Biochemist: The target is a bacterial DUF192 domain-containing protein.

Target sequence: MAGRRAVHERTGKVLAEKLEMPRTFIGRGIGLMFRRTLEPGRGMWIAPCNGIHMMFMSFAIDAVFLDGRERVRKVYRNLPAWWGVVWLEWGAHSVLELPSGSTAGIDLQPGDRVVIA

Starting minibinder, 63 residues: GEEEYFRLAEEFAALLRQYSGDAAENKLEVAKDPGKRAELETLMRQFLEAARTGNEDLLPKHN

Folding the sequences together gives this model.
């Protein structure tokens, strides 16, 4: 099946055109590690997830943490490869991992809904 | 030793192909720093054991 599209509901701006969604705990654990690049418009929606690390990553990301109703909890912009860490994002149920810069110019506020289809 | 590491890396590369498919570019040799190599070895062992047993609790936090 084709990847999922993510849209910031309040502004109508697109966060991702084609998200990967790992189906297994192994796939979620691997995430984006060991990849050379992550193309604009791509990304990964990891659920369940309330914390991430950037070890073995080759690029920075924007991370949008969502609660159980897919509302924004917290946005981390330009989380650096290797030493970037979010230990525990309280209330988060999932995360969108997007190319660094994907959230630029998008007014993502806590409580805003992200539509993923 | 060195032979054990390469055997482990080969098994892990097969796991990556299974779960990350063609979208992934395996960079297992990127860890040329001895400390990073040891961390990679630990990670590989954790994932291979988790896959073998189905035990999610063996894995660290998500990437």
């Amino acid at each position: 099946m084709a990847g999922r599209r993510a849209v910031h509901e309040r502004t109508g701006k697109v966060l991702a055109e084609k998200l990967e969604m790992p189906r297994t705990f192994i796939g979620r654990g691997i995430g984006l590690m060991f990849r050379r690049t992550l193309e604009p418009g791509r990304g990964m929606w990891i659920a369940p997830c309330n914390g991430i690390h950037m070890m073995f990553m080759s690029f920075a990301i924007d991370a949008v943490f969502l609660d159980g109703r897919e509302r924004v909890r917290k946005v981390y912009r330009n989380l650096p490869a290797w030493w970037g860490v979010v230990w525990l994002e309280w209330g988060a149920h999932s995360v969108l991992e997007l190319p660094s810069g994907s959230t630029a110019g998008i007014d993502l506020q806590p409580g805003d809904r992200v539509v993923i289809a | 030793g060195e032979e054990e590491y390469f055997r482990l890396a080969e098994e892990f590369a097969a796991l990556l192909r299974q779960y990350s498919g063609d979208a992934a570019e395996n960079k297992l040799e990127v860890a040329k720093d001895p400390g990073k190599r040891a961390e990679l070895e630990t990670l590989m062992r954790q994932f291979l054991e988790a896959a073998r047993t189905g035990n999610e609790d063996l894995l660290p936090k998500h990437n």

What is the site like?

Structural biologist: It is largely hydrophobic: target F25, I26 and I30 on a helix, and M33, F34, M55 and F56 in loops, with R35 and R36 alongside. All structures and binding effects here are computed, not observed.

Biochemist: The starting binder is our baseline. How do the swaps F12L and Y19E alter the interaction?

Structural biologist: It is predicted to be greatly diminished. In helix 1, F12 originally rests against target F34, and Y19 against target T24, I26 and G27. The variant has no reliable placement, so its contacts are unknown.

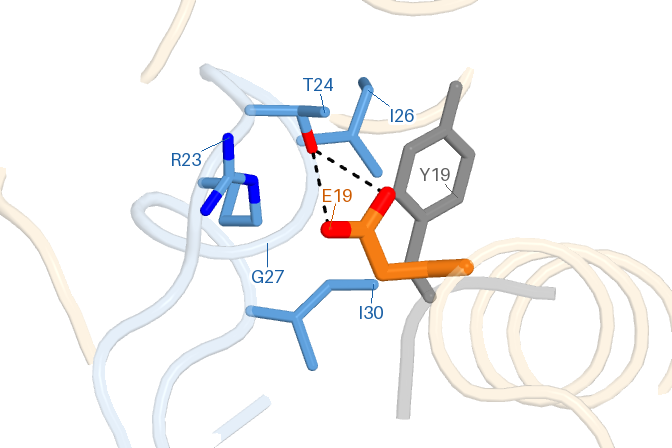
Y19E near target T24, I26 and G27, with the old side chain gray, the new orange and target residues blue. These views use one predicted model apiece and draw its polar contacts as dashes; only those that persist from model to model count as bonds in the text.

Biochemist: How does F12M with L40V rank?

Structural biologist: Far below the baseline in predicted binding, again without a trustworthy pose. Both original residues touch target F34, and L40, in helix 3, also meets target F56. Smaller side chains may cover that patch less well.

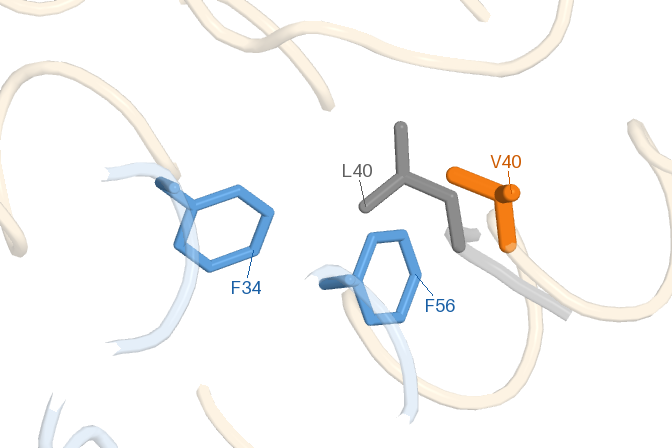
L40V beside target F34 and F56.

Biochemist: Does Y19V with E56W improve binding?

Structural biologist: No, predicted binding declines sharply. Valine removes the ring lying against the target helix, while tryptophan enlarges a loop residue touching target F25. No dependable structure emerges to show which matters.

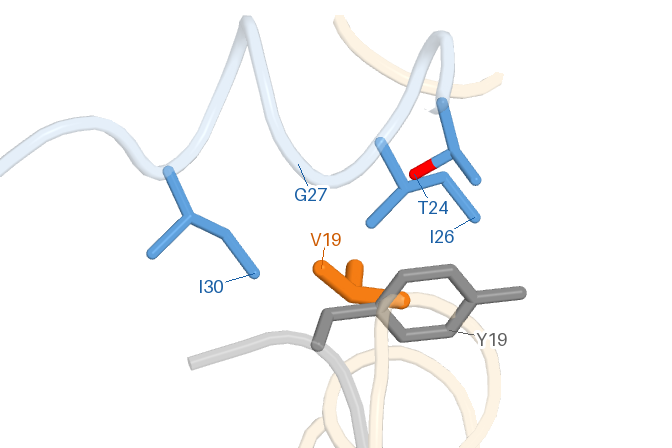
Y19V beside target T24, I26, G27 and I30.

Biochemist: Do S20P and L40H tend to improve or spoil binding?

Structural biologist: They improve it in the predictions, and both enter the baseline. Loop residue S20 only grazes the target, whereas P20 forms a backbone hydrogen bond to target R35. Binder D22 gains a salt bridge to target R36, and H40 keeps leucine's partners. The polar gains may outweigh packing lost elsewhere on target F34.

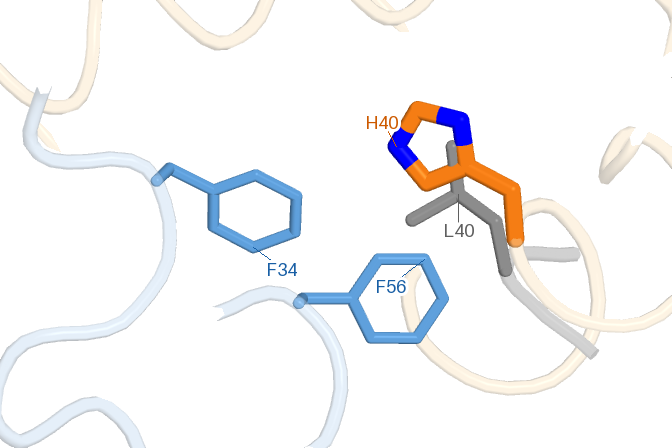
L40H beside target F34 and F56.

Biochemist: Would K27M with H40L bind better or worse?

Structural biologist: Far better, as modelled, and both carry forward. Position 27, in helix 2, still touches target F34, and position 40 still touches target F34 and F56. Binder V30 now reaches F56 too. Hydrophobic side chains probably suit these rings better than lysine and histidine, though neither swap is isolated.

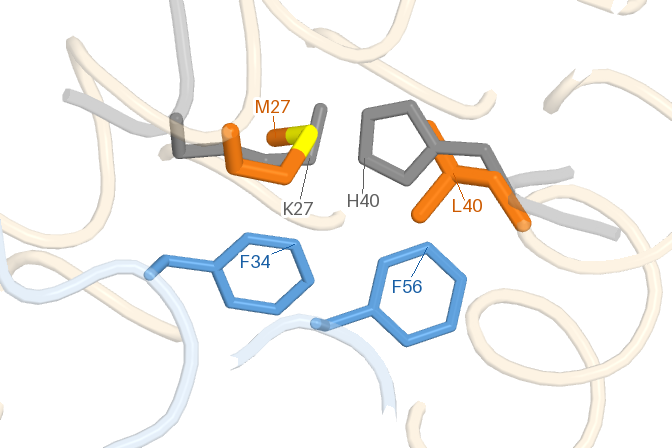
H40L and K27M beside target F34 and F56.

Biochemist: Is the E39N, E56L variant a stronger binder?

Structural biologist: No, it is predicted to be weaker. Position 39, in helix 3, shifts from target M55 to F56, while L56 stays on target F25. Binder A51 loses target I26, which may contribute.

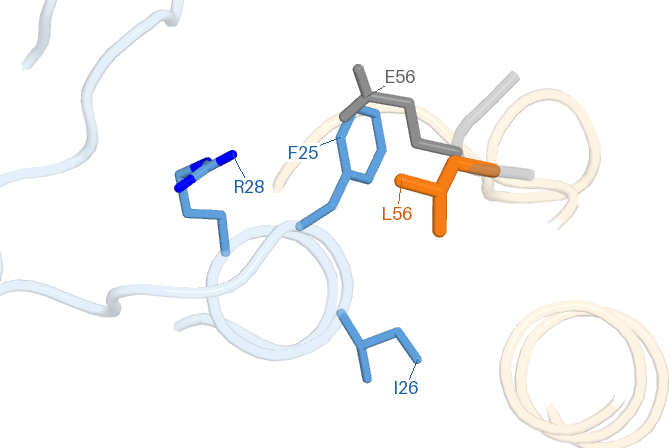
E56L near target F25, I26 and R28.

Biochemist: How do L43D and N63Q alter the interaction?

Structural biologist: The computed interaction is much diminished. L43, in helix 3, nestles among target M33, F34 and F56; aspartate scarcely reaches this patch, where charge is probably unwelcome. Terminal N63 hydrogen-bonds to the backbone of target G31, L32, M33 and H53, and glutamine loses those bonds.

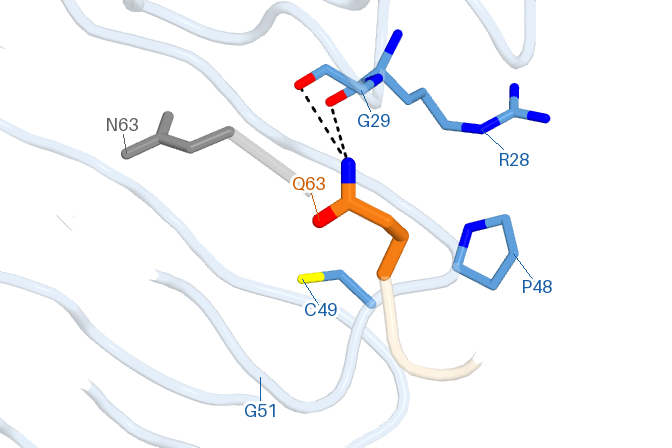
N63Q near target R28, G29 and G51, with the old binder overlaid on the new pose.

Biochemist: Where does L40I with L43Q rank?

Structural biologist: Below the baseline in modelled binding. Both positions keep target F56 but lose F34, and Q43 also loses target M33, suggesting poorer coverage of the hydrophobic patch.

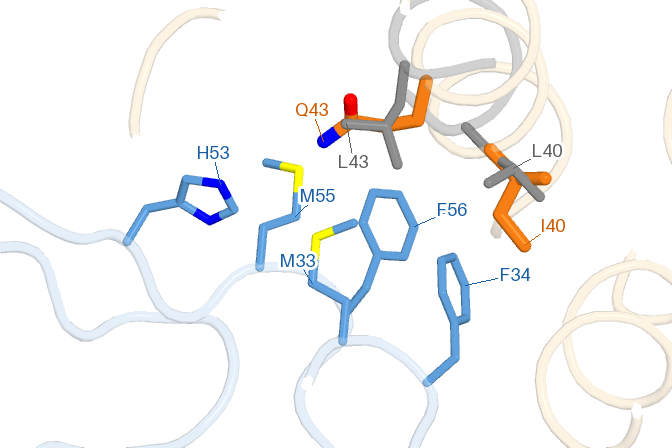
L43Q and L40I near target M33, F34 and F56.

Biochemist: Does binding improve with A50V and N55L?

Structural biologist: No, it is expected to decline. V50, in helix 3, contacts target F25 and I26, which alanine only brushes, but neighbouring A51 loses I26. Loop residue N55 skims target F25, while L55 finds no steady partner.

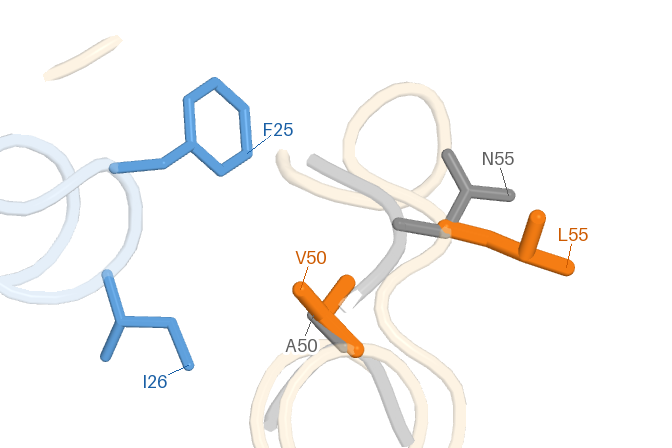
A50V and N55L near target F25 and I26.

Biochemist: Do P20D and E39L help or spoil binding?

Structural biologist: They are predicted to help, and this step becomes the baseline. D20 makes a salt bridge with target R35, which proline hardly touches by now. L39 keeps target M55 and adds F56, and binder L16 regains target F34. Charge pairing and hydrophobic packing may both contribute.

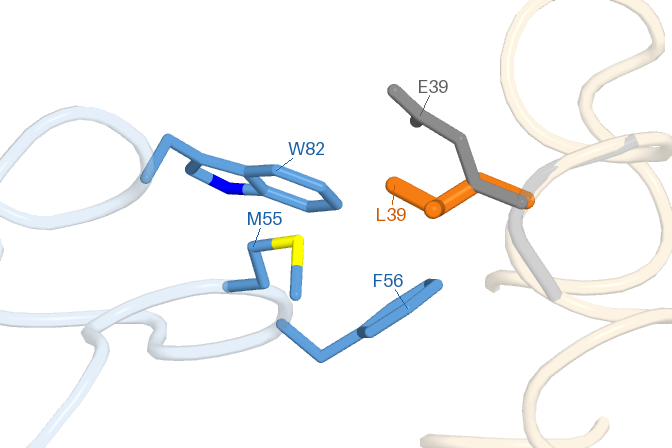
E39L near target M55, F56 and W82.

Biochemist: Would L16F with A23L bind better or worse?

Structural biologist: Worse, by prediction. In helix 1, F16 keeps target I30 but loses F34; in helix 2, L23 retains alanine's partners, target F34 and R35. Binder Y19 loses target T24, I26 and G27, so the added bulk may displace helix 1.

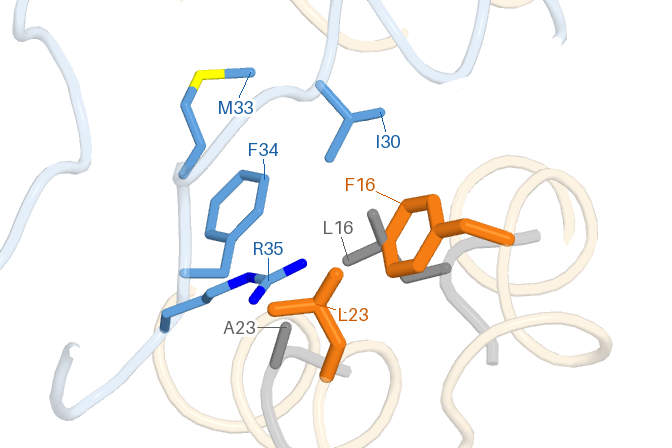
A23L and L16F near target I30, F34 and R35.

Biochemist: Is Y19F with L40V stronger?

Structural biologist: No, predicted binding is about equivalent, so the baseline stays. F19 loses tyrosine's hydrogen bond to target T24 but preserves the ring's packing. V40 lets go of target F34, while binder V30 switches to it from target F56, perhaps compensating.

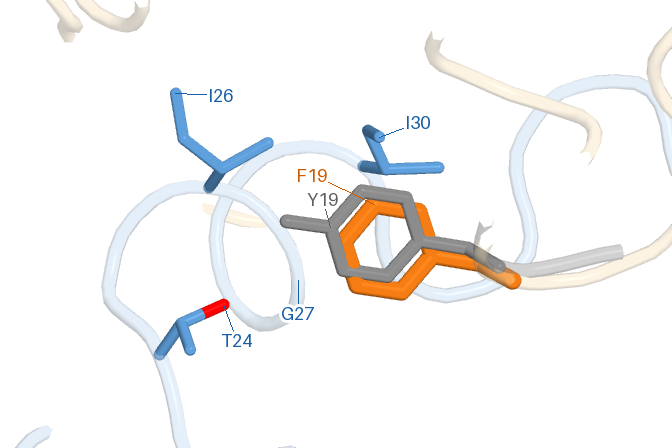
Y19F beside target T24, I26, G27 and I30.

Biochemist: What do M27V and L39P do to the interaction?

Structural biologist: They leave it essentially unaltered in the predictions, and neither is kept. V27 still meets target F34, and P39 keeps target F56 but loses M55. A new hydrogen bond from binder D22 to target R36 may offset that.

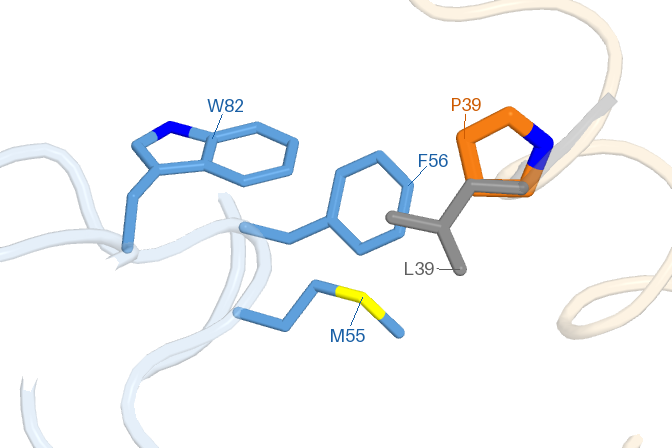
L39P near target M55, F56 and W82.

Biochemist: How does L15F with H62Y rank?

Structural biologist: Below the baseline in computed binding. Position 15, in helix 1, stays on target I26. In the tail, Y62 keeps histidine's packing but loses its hydrogen bonds to the backbone of target R28 and P48, a plausible cost. Binder Y19 also loses its bond to target T24.

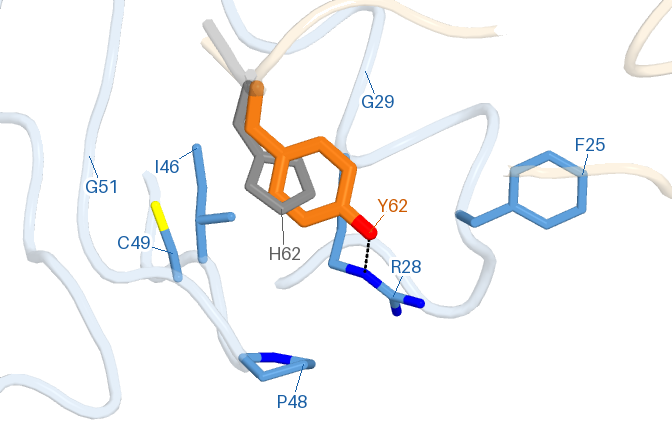
H62Y among target R28, I46, P48 and C49.

Biochemist: Does L16M with N63H improve binding?

Structural biologist: No, modelled binding declines. M16 retains target I30 and F34. N63 hydrogen-bonds to target G29, L32 and H53, whereas H63 merely grazes H53, suggesting the ring fits poorly.

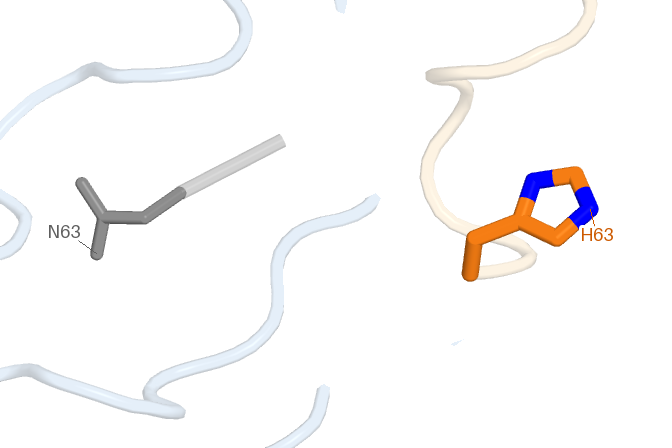
N63H, with the old binder overlaid on the new pose and no target residue close enough to draw.

Biochemist: Do Y19I and L40W improve or spoil binding?

Structural biologist: They are predicted to spoil it badly. Of tyrosine's partners, I19 keeps only target I26. W40 still touches target F34 and F56, but binder F12 and L16 lose F34, possibly through crowding.

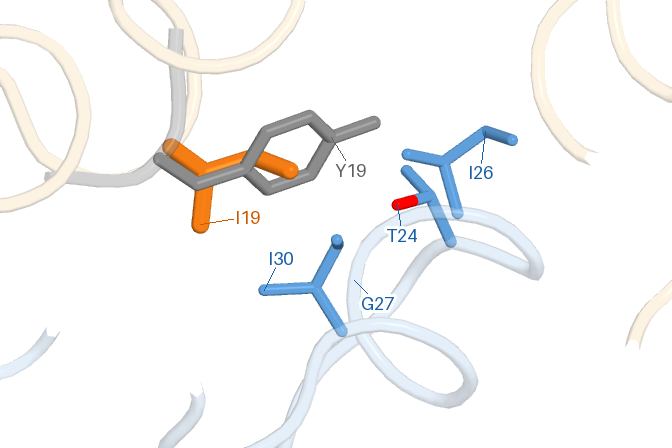
Y19I near target T24, I26, G27 and I30.

Biochemist: Which design is best overall?

Structural biologist: The one from the P20D and E39L step. It differs from the start by S20D, K27M and E39L, and is predicted to bind far better, with a confidently modelled interface.

Final sequence: GEEEYFRLAEEFAALLRQYDGDAAENMLEVAKDPGKRALLETLMRQFLEAARTGNEDLLPKHN

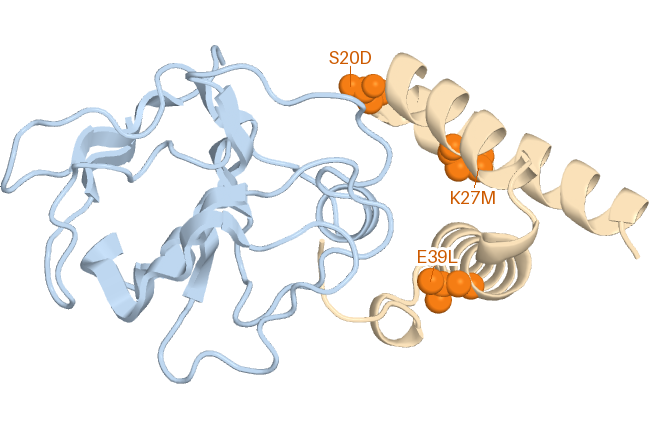
The final complex, target pale blue and binder pale orange, with side chains that differ from the start as orange spheres.

Biochemist: What does this target want from a binder?

Structural biologist: Since the swaps come in pairs, individual preferences are inferences. The predictions favor hydrophobic coverage of target M33, F34, M55 and F56 by binder F12, L16, M27, L39, L40 and L43, with F47 and an aromatic ring at binder position 19 against target I26 and I30. They also favor acidic D20 and D22 facing target R35 and R36, and a tail whose H62 and N63 hydrogen-bond to the target backbone.

They disfavor losing the ring at 19, polar side chains at 43, and replacing those tail residues. Extra bulk at 16, 23, 40 or 50 is also suspect, as it appears only in variants with weaker predicted binding.